Q: The target is a bacterial cupin: MENFCKLADAMQFGAEKMKKTGLFETERLFCDVYCFEPGQSQSPHTHEGSDKIYFVVQGKGRFQIGDEGRELGEQEIAIAPSGQRHGVTNPGPERLVLLVFMAPKPSH
The starting binder is a nanobody, numbered sequentially along its chain: QVQLQESGGGLVQAGGSLRLSCAASGSNIYIDHGTWYRQAPGKQREWVATMFSDDAKYYASSVEGRFTLSRDNAKNTVYLQMNSLKPEDTAVYYCNLHINGVEYWGQGTQVTVSS

Folding the sequences together gives this model.
């Protein structure tokens, strides 16, 4: 595992679906970059036993965490604690890039 | 099982209007958000507009001011009102709904704008 990376080098966008690209992974956590074209989303879901943090690198995202929806822009942060339903959509018109951490790694 | 029915497309003169509908059928329908895409022949699919359950609405710059999203929760339907239509709006329009956390796609409806 490399100890250093440039997030911009890992950014990849898919035409059909958002893309996740791994930056770091240990036995305790992973760190990914998520890239969304306008309108793409990660549908709401849950992770028992794991917390997920989103950091907005560029663009803006509409986040659903539990019962709350909120739009976040660059340098804003959200957490989805263990068991909380969460999802994110790129509402457009620009590309959305997120830095994502998850700890501990989800069991599935 | 959830199914989407798109309707409201057709042939219209430039400057005219159409209203597209995307109706969801099934049990326990809750629309988290809805998105319209379009695809012209030989081109990549293009994002048009997105609407969320709290009525937040977002539009591509090429359609902003001309297209309006709305919905009818009693009918589980999302609408796209298209005004001041141009020949470059000619495309197959696709509805994409996230319902109860699951993504569904419509079959597409043709919109043709003649000069």
């Amino acid at each position: 595992m490399e100890n250093f990376c440039k997030l911009a080098d890992a950014m990849q966008f898919g035409a059909e679906k958002m893309k996740k690209t791994g930056l770091f992974e240990t036995e305790r956590l992973f760190c990914d970059v998520y890239c969304f074209e306008p309108g793409q989303s990660q549908s709401p879901h849950t992770h028992e036993g794991s917390d997920k943090i989103y950091f907005v690198v560029q663009g803006k995202g509409r986040f659903q965490i539990g019962d709350e929806g909120r739009e976040l822009g660059e340098q804003e942060i959200a957490i989805a604690p263990s068991g909380q339903r969460h999802g994110v959509t790129n509402p457009g018109p620009e590309r959305l890039v997120l830095l994502v951490f998850m700890a501990p790694k989800p069991s599935h | 099982q959830v199914q989407l029915q798109e309707s409201g497309g057709g042939l219209v003169q430039a400057g005219g209007s159409l209203r597209l509908s995307c109706a969801a059928s099934g049990s326990n329908i809750y629309i988290d958000h809805g998105t319209w895409y379009r695809q012209a022949p030989g081109k990549q699919r293009e994002w048009v507009a997105t609407m969320f359950s709290d009525d937040a609405k977002y539009y591509a710059s090429s359609v902003e001011g001309r297209f309006t999203l709305s919905r009818d929760n009693a009918k589980n339907t999302v609408y796209l009102q298209m005004n001041s239509l141009k020949p470059e709006d000619t495309a197959v329009y696709y509805c994409n709904l996230h319902i109860n956390g699951v993504e569904y796609w419509g079959q597409g409806t043709q919109v043709t704008v003649s000069s």

A: All structures and binding effects here are computed predictions, not measurements.

Q: Does Tyr58→His + His98→Tyr in the binder count as affinity-enhancing, affinity-reducing or neutral?

A: Neutral, by prediction, so the starting design remains the template for further mutations. In CDR2, His58 keeps tyrosine's packing against target Pro91 but loses its hydrogen bond to target Glu71. In CDR3, Tyr98 rests on target Ser41, giving up histidine's hydrogen bond to target Ser43, which bonds to the binder's Gly101 backbone instead. Gains and losses may cancel.

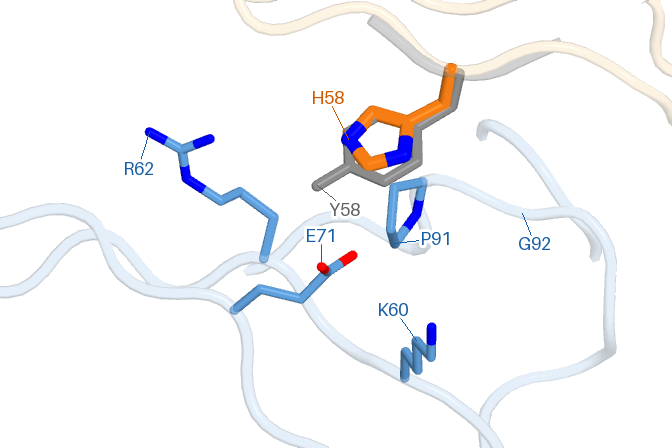
Tyr58→His near target Glu71 and Pro91, with the old side chain gray, the new one orange and target residues blue. Dashes in these pictures mark polar contacts in a single prediction; the description keeps to bonds found in a majority of the models.

Q: How does Thr50→Asn + Asp54→Glu look for binding?

A: Poor; predicted binding deteriorates. In the template's CDR2, Thr50 grazes target Gly39 and Pro91, while Asp54 forms a salt bridge with target Arg62. The variant has no reliable pose. Glutamate keeps the charge but may reach too far, though either mutation could be responsible.

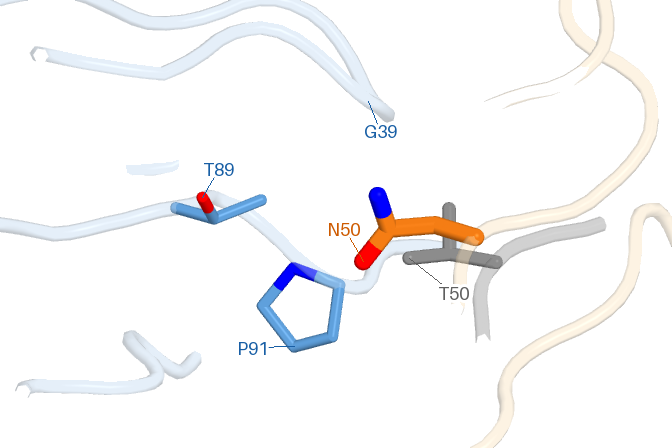
Thr50→Asn beside target Gly39, Thr89 and Pro91.

Q: If the template acquires Tyr58→Leu, which way does binding move?

A: Downward, the prediction says. Leucine cannot reproduce tyrosine's hydrogen bond to target Glu71 and has no flat ring to lay against target Pro91. Both may matter, but this design's placement is uncertain.

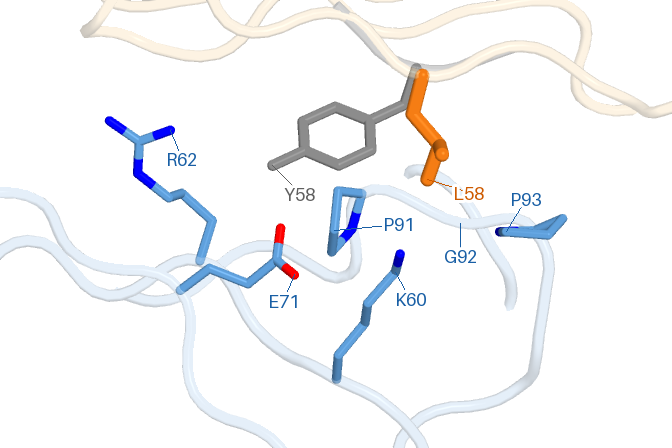
Tyr58→Leu, overlaid on the earlier design's pose, near target Glu71 and Pro91.

Q: Is Thr35→Gln + Tyr59→Leu expected to increase affinity?

A: Yes, an increase is expected, and this design becomes the template. In CDR1, Thr35 hardly reaches target Gly39, whereas the longer Gln35 packs against it and hydrogen-bonds to its backbone, which glycine leaves accessible. Binder position 59, in CDR2, only brushes target Pro93 before and after. The contacts point toward glutamine, but this pair cannot separate the two effects.

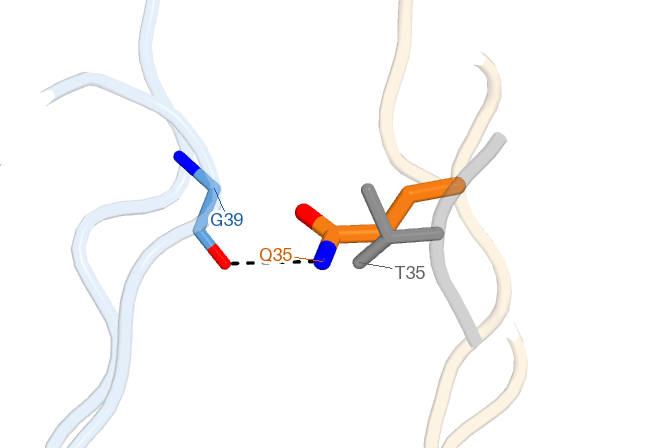
Thr35→Gln beside target Gly39.

Q: Does Asp54→Asn improve or worsen binding?

A: It worsens predicted binding greatly, leaving no dependable pose. Asparagine is about the size of aspartate but uncharged, which suggests that the salt bridge to target Arg62 is important.

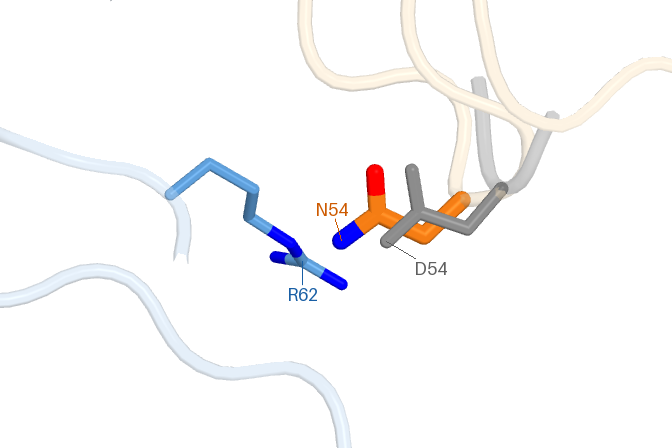
Asp54→Asn beside target Arg62.

Q: If Gln35→Tyr + Tyr58→Trp were the only difference from the template, would binding stay the same?

A: No, it is predicted to fall sharply. Bulkier side chains replace the hydrogen-bond partners of target Gly39 and Glu71. Crowding is plausible, but without a trustworthy pose neither mutation can be singled out.

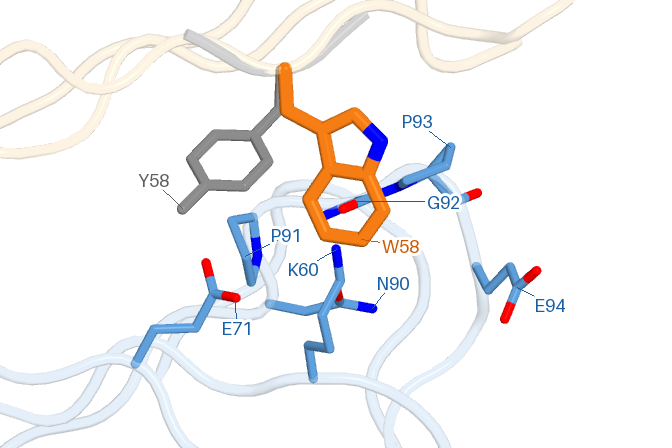
Tyr58→Trp, overlaid on the earlier design's pose, near target Lys60, Glu71 and Pro91.

Q: How would you classify the effect of Phe52→Ile + Tyr58→Lys?

A: As strongly affinity-reducing, by prediction. The template's Phe52, in CDR2, lies against target Arg62, Thr89 and Pro91, and its Tyr58 also covers that proline. Removing both rings probably strips away packing, although the new contacts cannot be assigned.

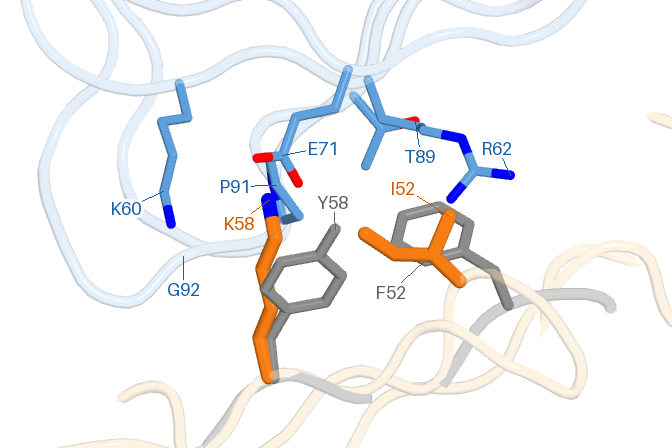
Phe52→Ile + Tyr58→Lys, overlaid on the earlier design's pose, near target Arg62, Glu71, Thr89 and Pro91.

Q: How does Thr50→Arg + Leu59→Gln look?

A: Very poor; computed binding drops steeply, with no clear pose. Both template residues touch the target only lightly, so there is little contact to lose. A long, charged arginine may fit badly near target Gly39 and Pro91, though the glutamine could contribute.

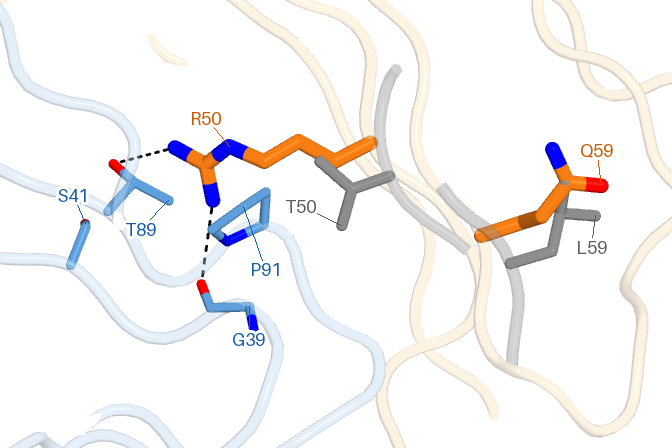
Thr50→Arg + Leu59→Gln with target Gly39, Ser41, Thr89 and Pro91.

Q: Suppose the template acquires Tyr58→Ile. Where does binding go?

A: Far downward in the prediction, and the modelled placement is unreliable. Like leucine, isoleucine offers neither a ring for target Pro91 nor a polar group for target Glu71. Hydrophobicity alone seems insufficient here.

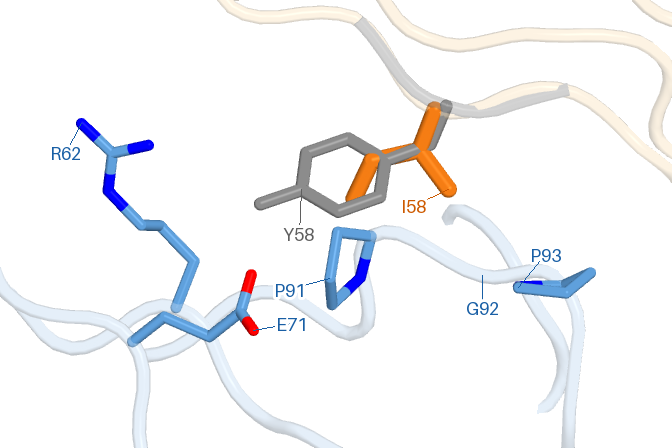
Tyr58→Ile, overlaid on the earlier design's pose, near target Glu71 and Pro91.

Q: Is Ala56→Asp expected to raise affinity?

A: No; a large decrease is expected. The binder's Ala56, in CDR2, just grazes target Arg62, so an acid might seem complementary. No convincing pose emerges, however, and the contacts do not explain the loss.

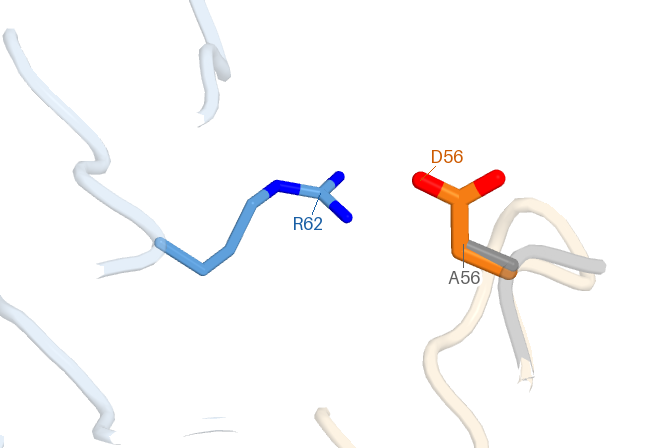
Ala56→Asp beside target Arg62.

Q: Can you tell me whether Gln35→Phe improves or worsens binding?

A: It worsens it severely in the prediction, and the pose is uncertain. Phenylalanine's side chain cannot hydrogen-bond to the backbone of target Gly39 as glutamine's does, and its ring may be too bulky.

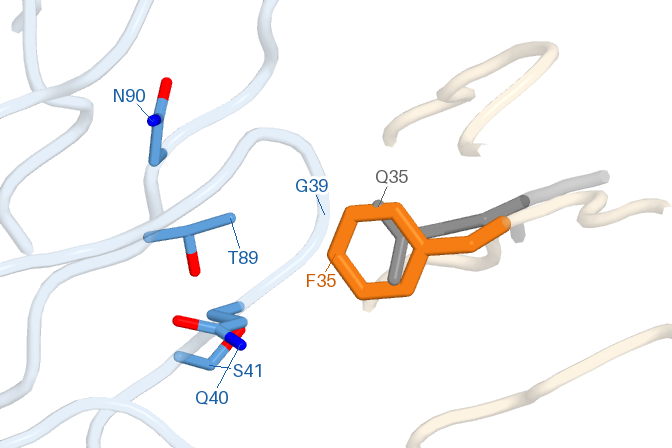
Gln35→Phe near target Gly39, Gln40 and Ser41.

Q: With Gly101→Ala as the only difference, would binding remain the same?

A: No, it is predicted to increase, making this the new template. In CDR3, Gly101 barely meets target Ser43, whereas Ala101 packs against target Pro44. The added methyl group plausibly suits proline's nonpolar ring and may also steady the loop.

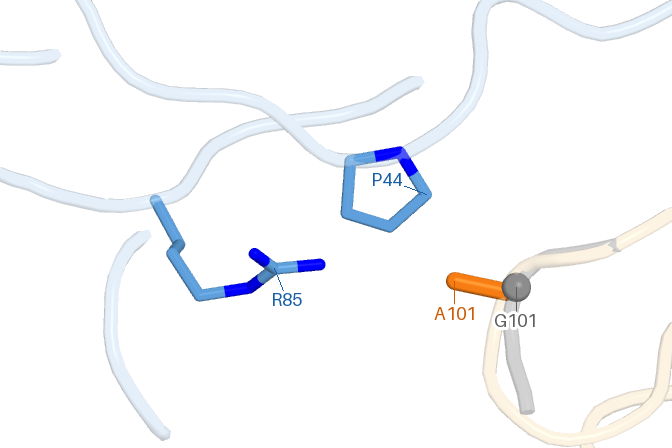
Gly101→Ala near target Pro44 and Arg85.

Q: Is Gln35→Thr affinity-enhancing, affinity-reducing or neutral?

A: Strongly affinity-reducing, as modelled. Restoring threonine loses the hydrogen bond and packing at target Gly39, and a new hydrogen bond from binder His33 to target Ser41 does not make up for it. This reversal isolates the value of the binder's Gln35, which stays.

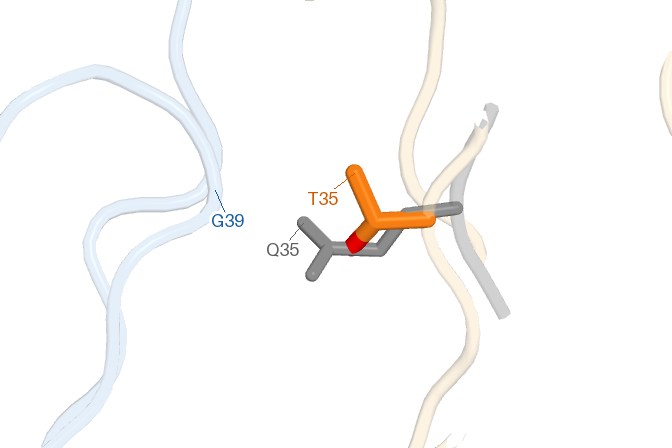
Gln35→Thr beside target Gly39.

Q: How does Tyr58→Ile look on the current template?

A: Very poor again; predicted binding deteriorates sharply, without a credible pose. Tyrosine here packs against target Glu71 and Pro91 and hydrogen-bonds to the former. The binder's Ala101 apparently cannot offset its removal.

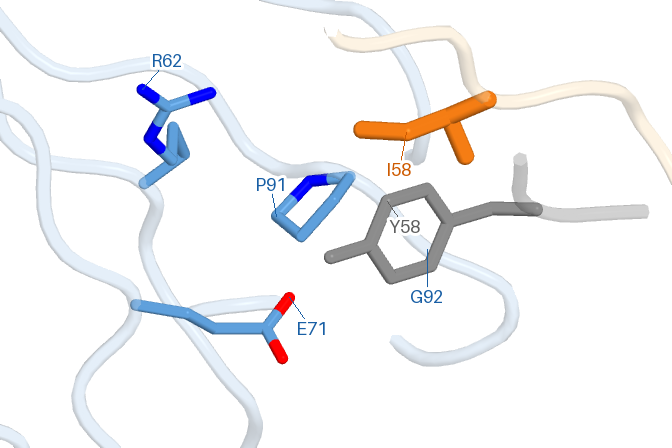
Tyr58→Ile near target Arg62, Glu71 and Pro91.

Q: If the template takes on Thr50→Ile, which direction does binding move?

A: Upward, by prediction, and the mutation joins the template. Threonine only skims target Gly39 and Pro91, while isoleucine, similarly branched but nonpolar, settles against that proline. Binder Tyr58 also gains packing with target Arg62, and binder His33 loses its packing with target Thr89. A better hydrophobic fit probably explains the gain.

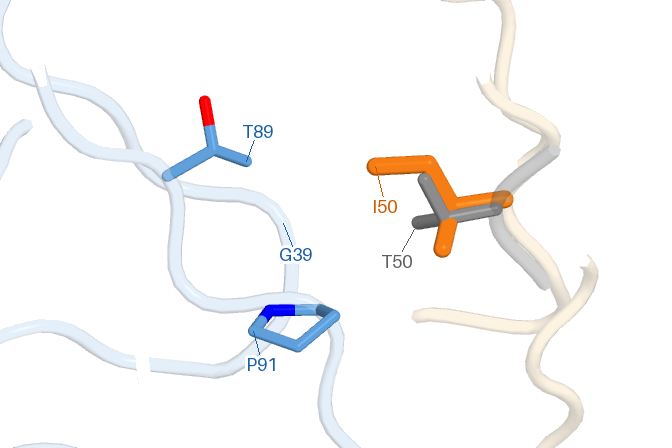
Thr50→Ile beside target Gly39, Thr89 and Pro91.

Q: Should Phe52→Leu increase affinity?

A: No; a large decrease is expected. Leucine keeps contact with target Arg62 but loses target Thr89 and Pro91, and binder Tyr58 no longer leans on that arginine. The broad phenyl ring seems necessary to span this patch.

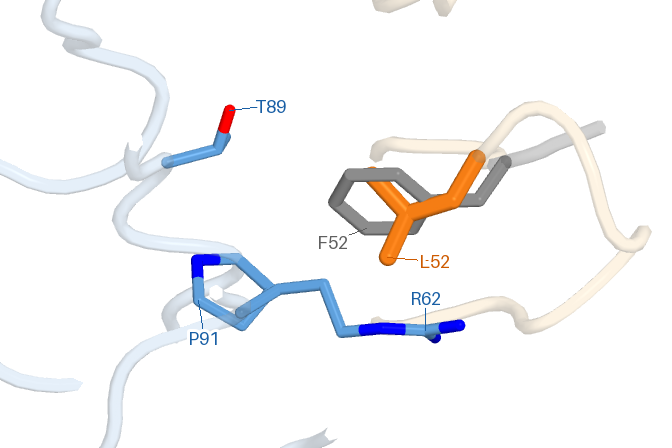
Phe52→Leu near target Arg62, Thr89 and Pro91.

Q: Can you tell me whether Asp54→Tyr improves or worsens binding to the target?

A: It worsens computed binding greatly, leaving no secure placement. Like asparagine, tyrosine lacks the charge for a salt bridge to target Arg62, and its bulk may add to the problem.

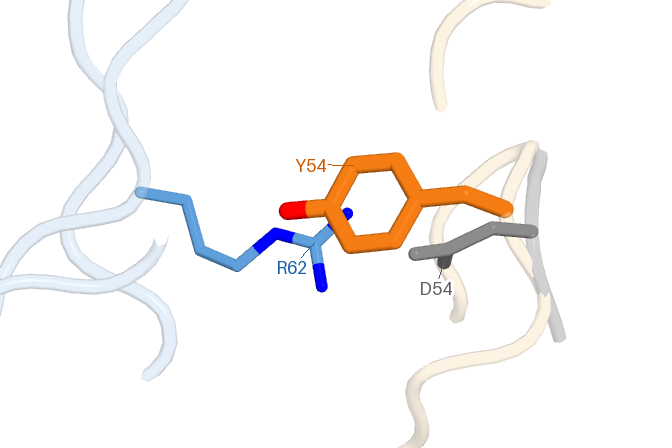
Asp54→Tyr, overlaid on the earlier design's pose, beside target Arg62.

Q: Which design is best overall?

A: The one carrying Thr35→Gln + Thr50→Ile + Tyr59→Leu + Gly101→Ala: QVQLQESGGGLVQAGGSLRLSCAASGSNIYIDHGQWYRQAPGKQREWVAIMFSDDAKYLASSVEGRFTLSRDNAKNTVYLQMNSLKPEDTAVYYCNLHINAVEYWGQGTQVTVSS

Its predicted binding is far better than the starting design's, and its interface is modelled with moderate confidence.

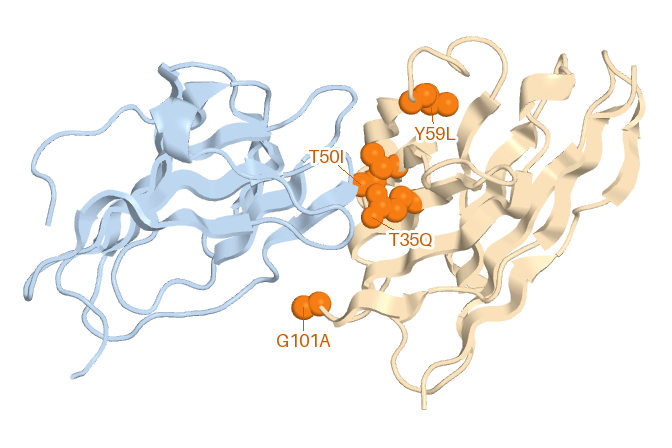
The final complex, with the target pale blue, the binder pale orange and side chains that differ from the start as orange spheres.

Q: What does this target want from a binder?

A: The predictions favor close packing around target Pro91, supplied by the binder's nonpolar Ile50 and aromatic Trp47, Phe52 and Tyr58, plus a small alanine at binder position 101 against target Pro44. They also favor well-placed polar partners: binder Gln35 for the backbone of target Gly39, binder Asp54 for target Arg62, and binder Tyr58 for target Glu71. In the binder's framework, Arg45 pairs with target Glu16 and Tyr37 bonds to the backbone of target Pro38, though neither is varied. The binder's Leu59 has no demonstrated benefit of its own.

On the binder, the predictions argue against threonine or an aromatic ring at 35, aliphatic replacements at 52 or 58, loss of the charge at 54, and aspartate at 56. Asparagine and arginine at 50 also look unfavorable, and histidine at 58 may be tolerated, but each appears only alongside another mutation.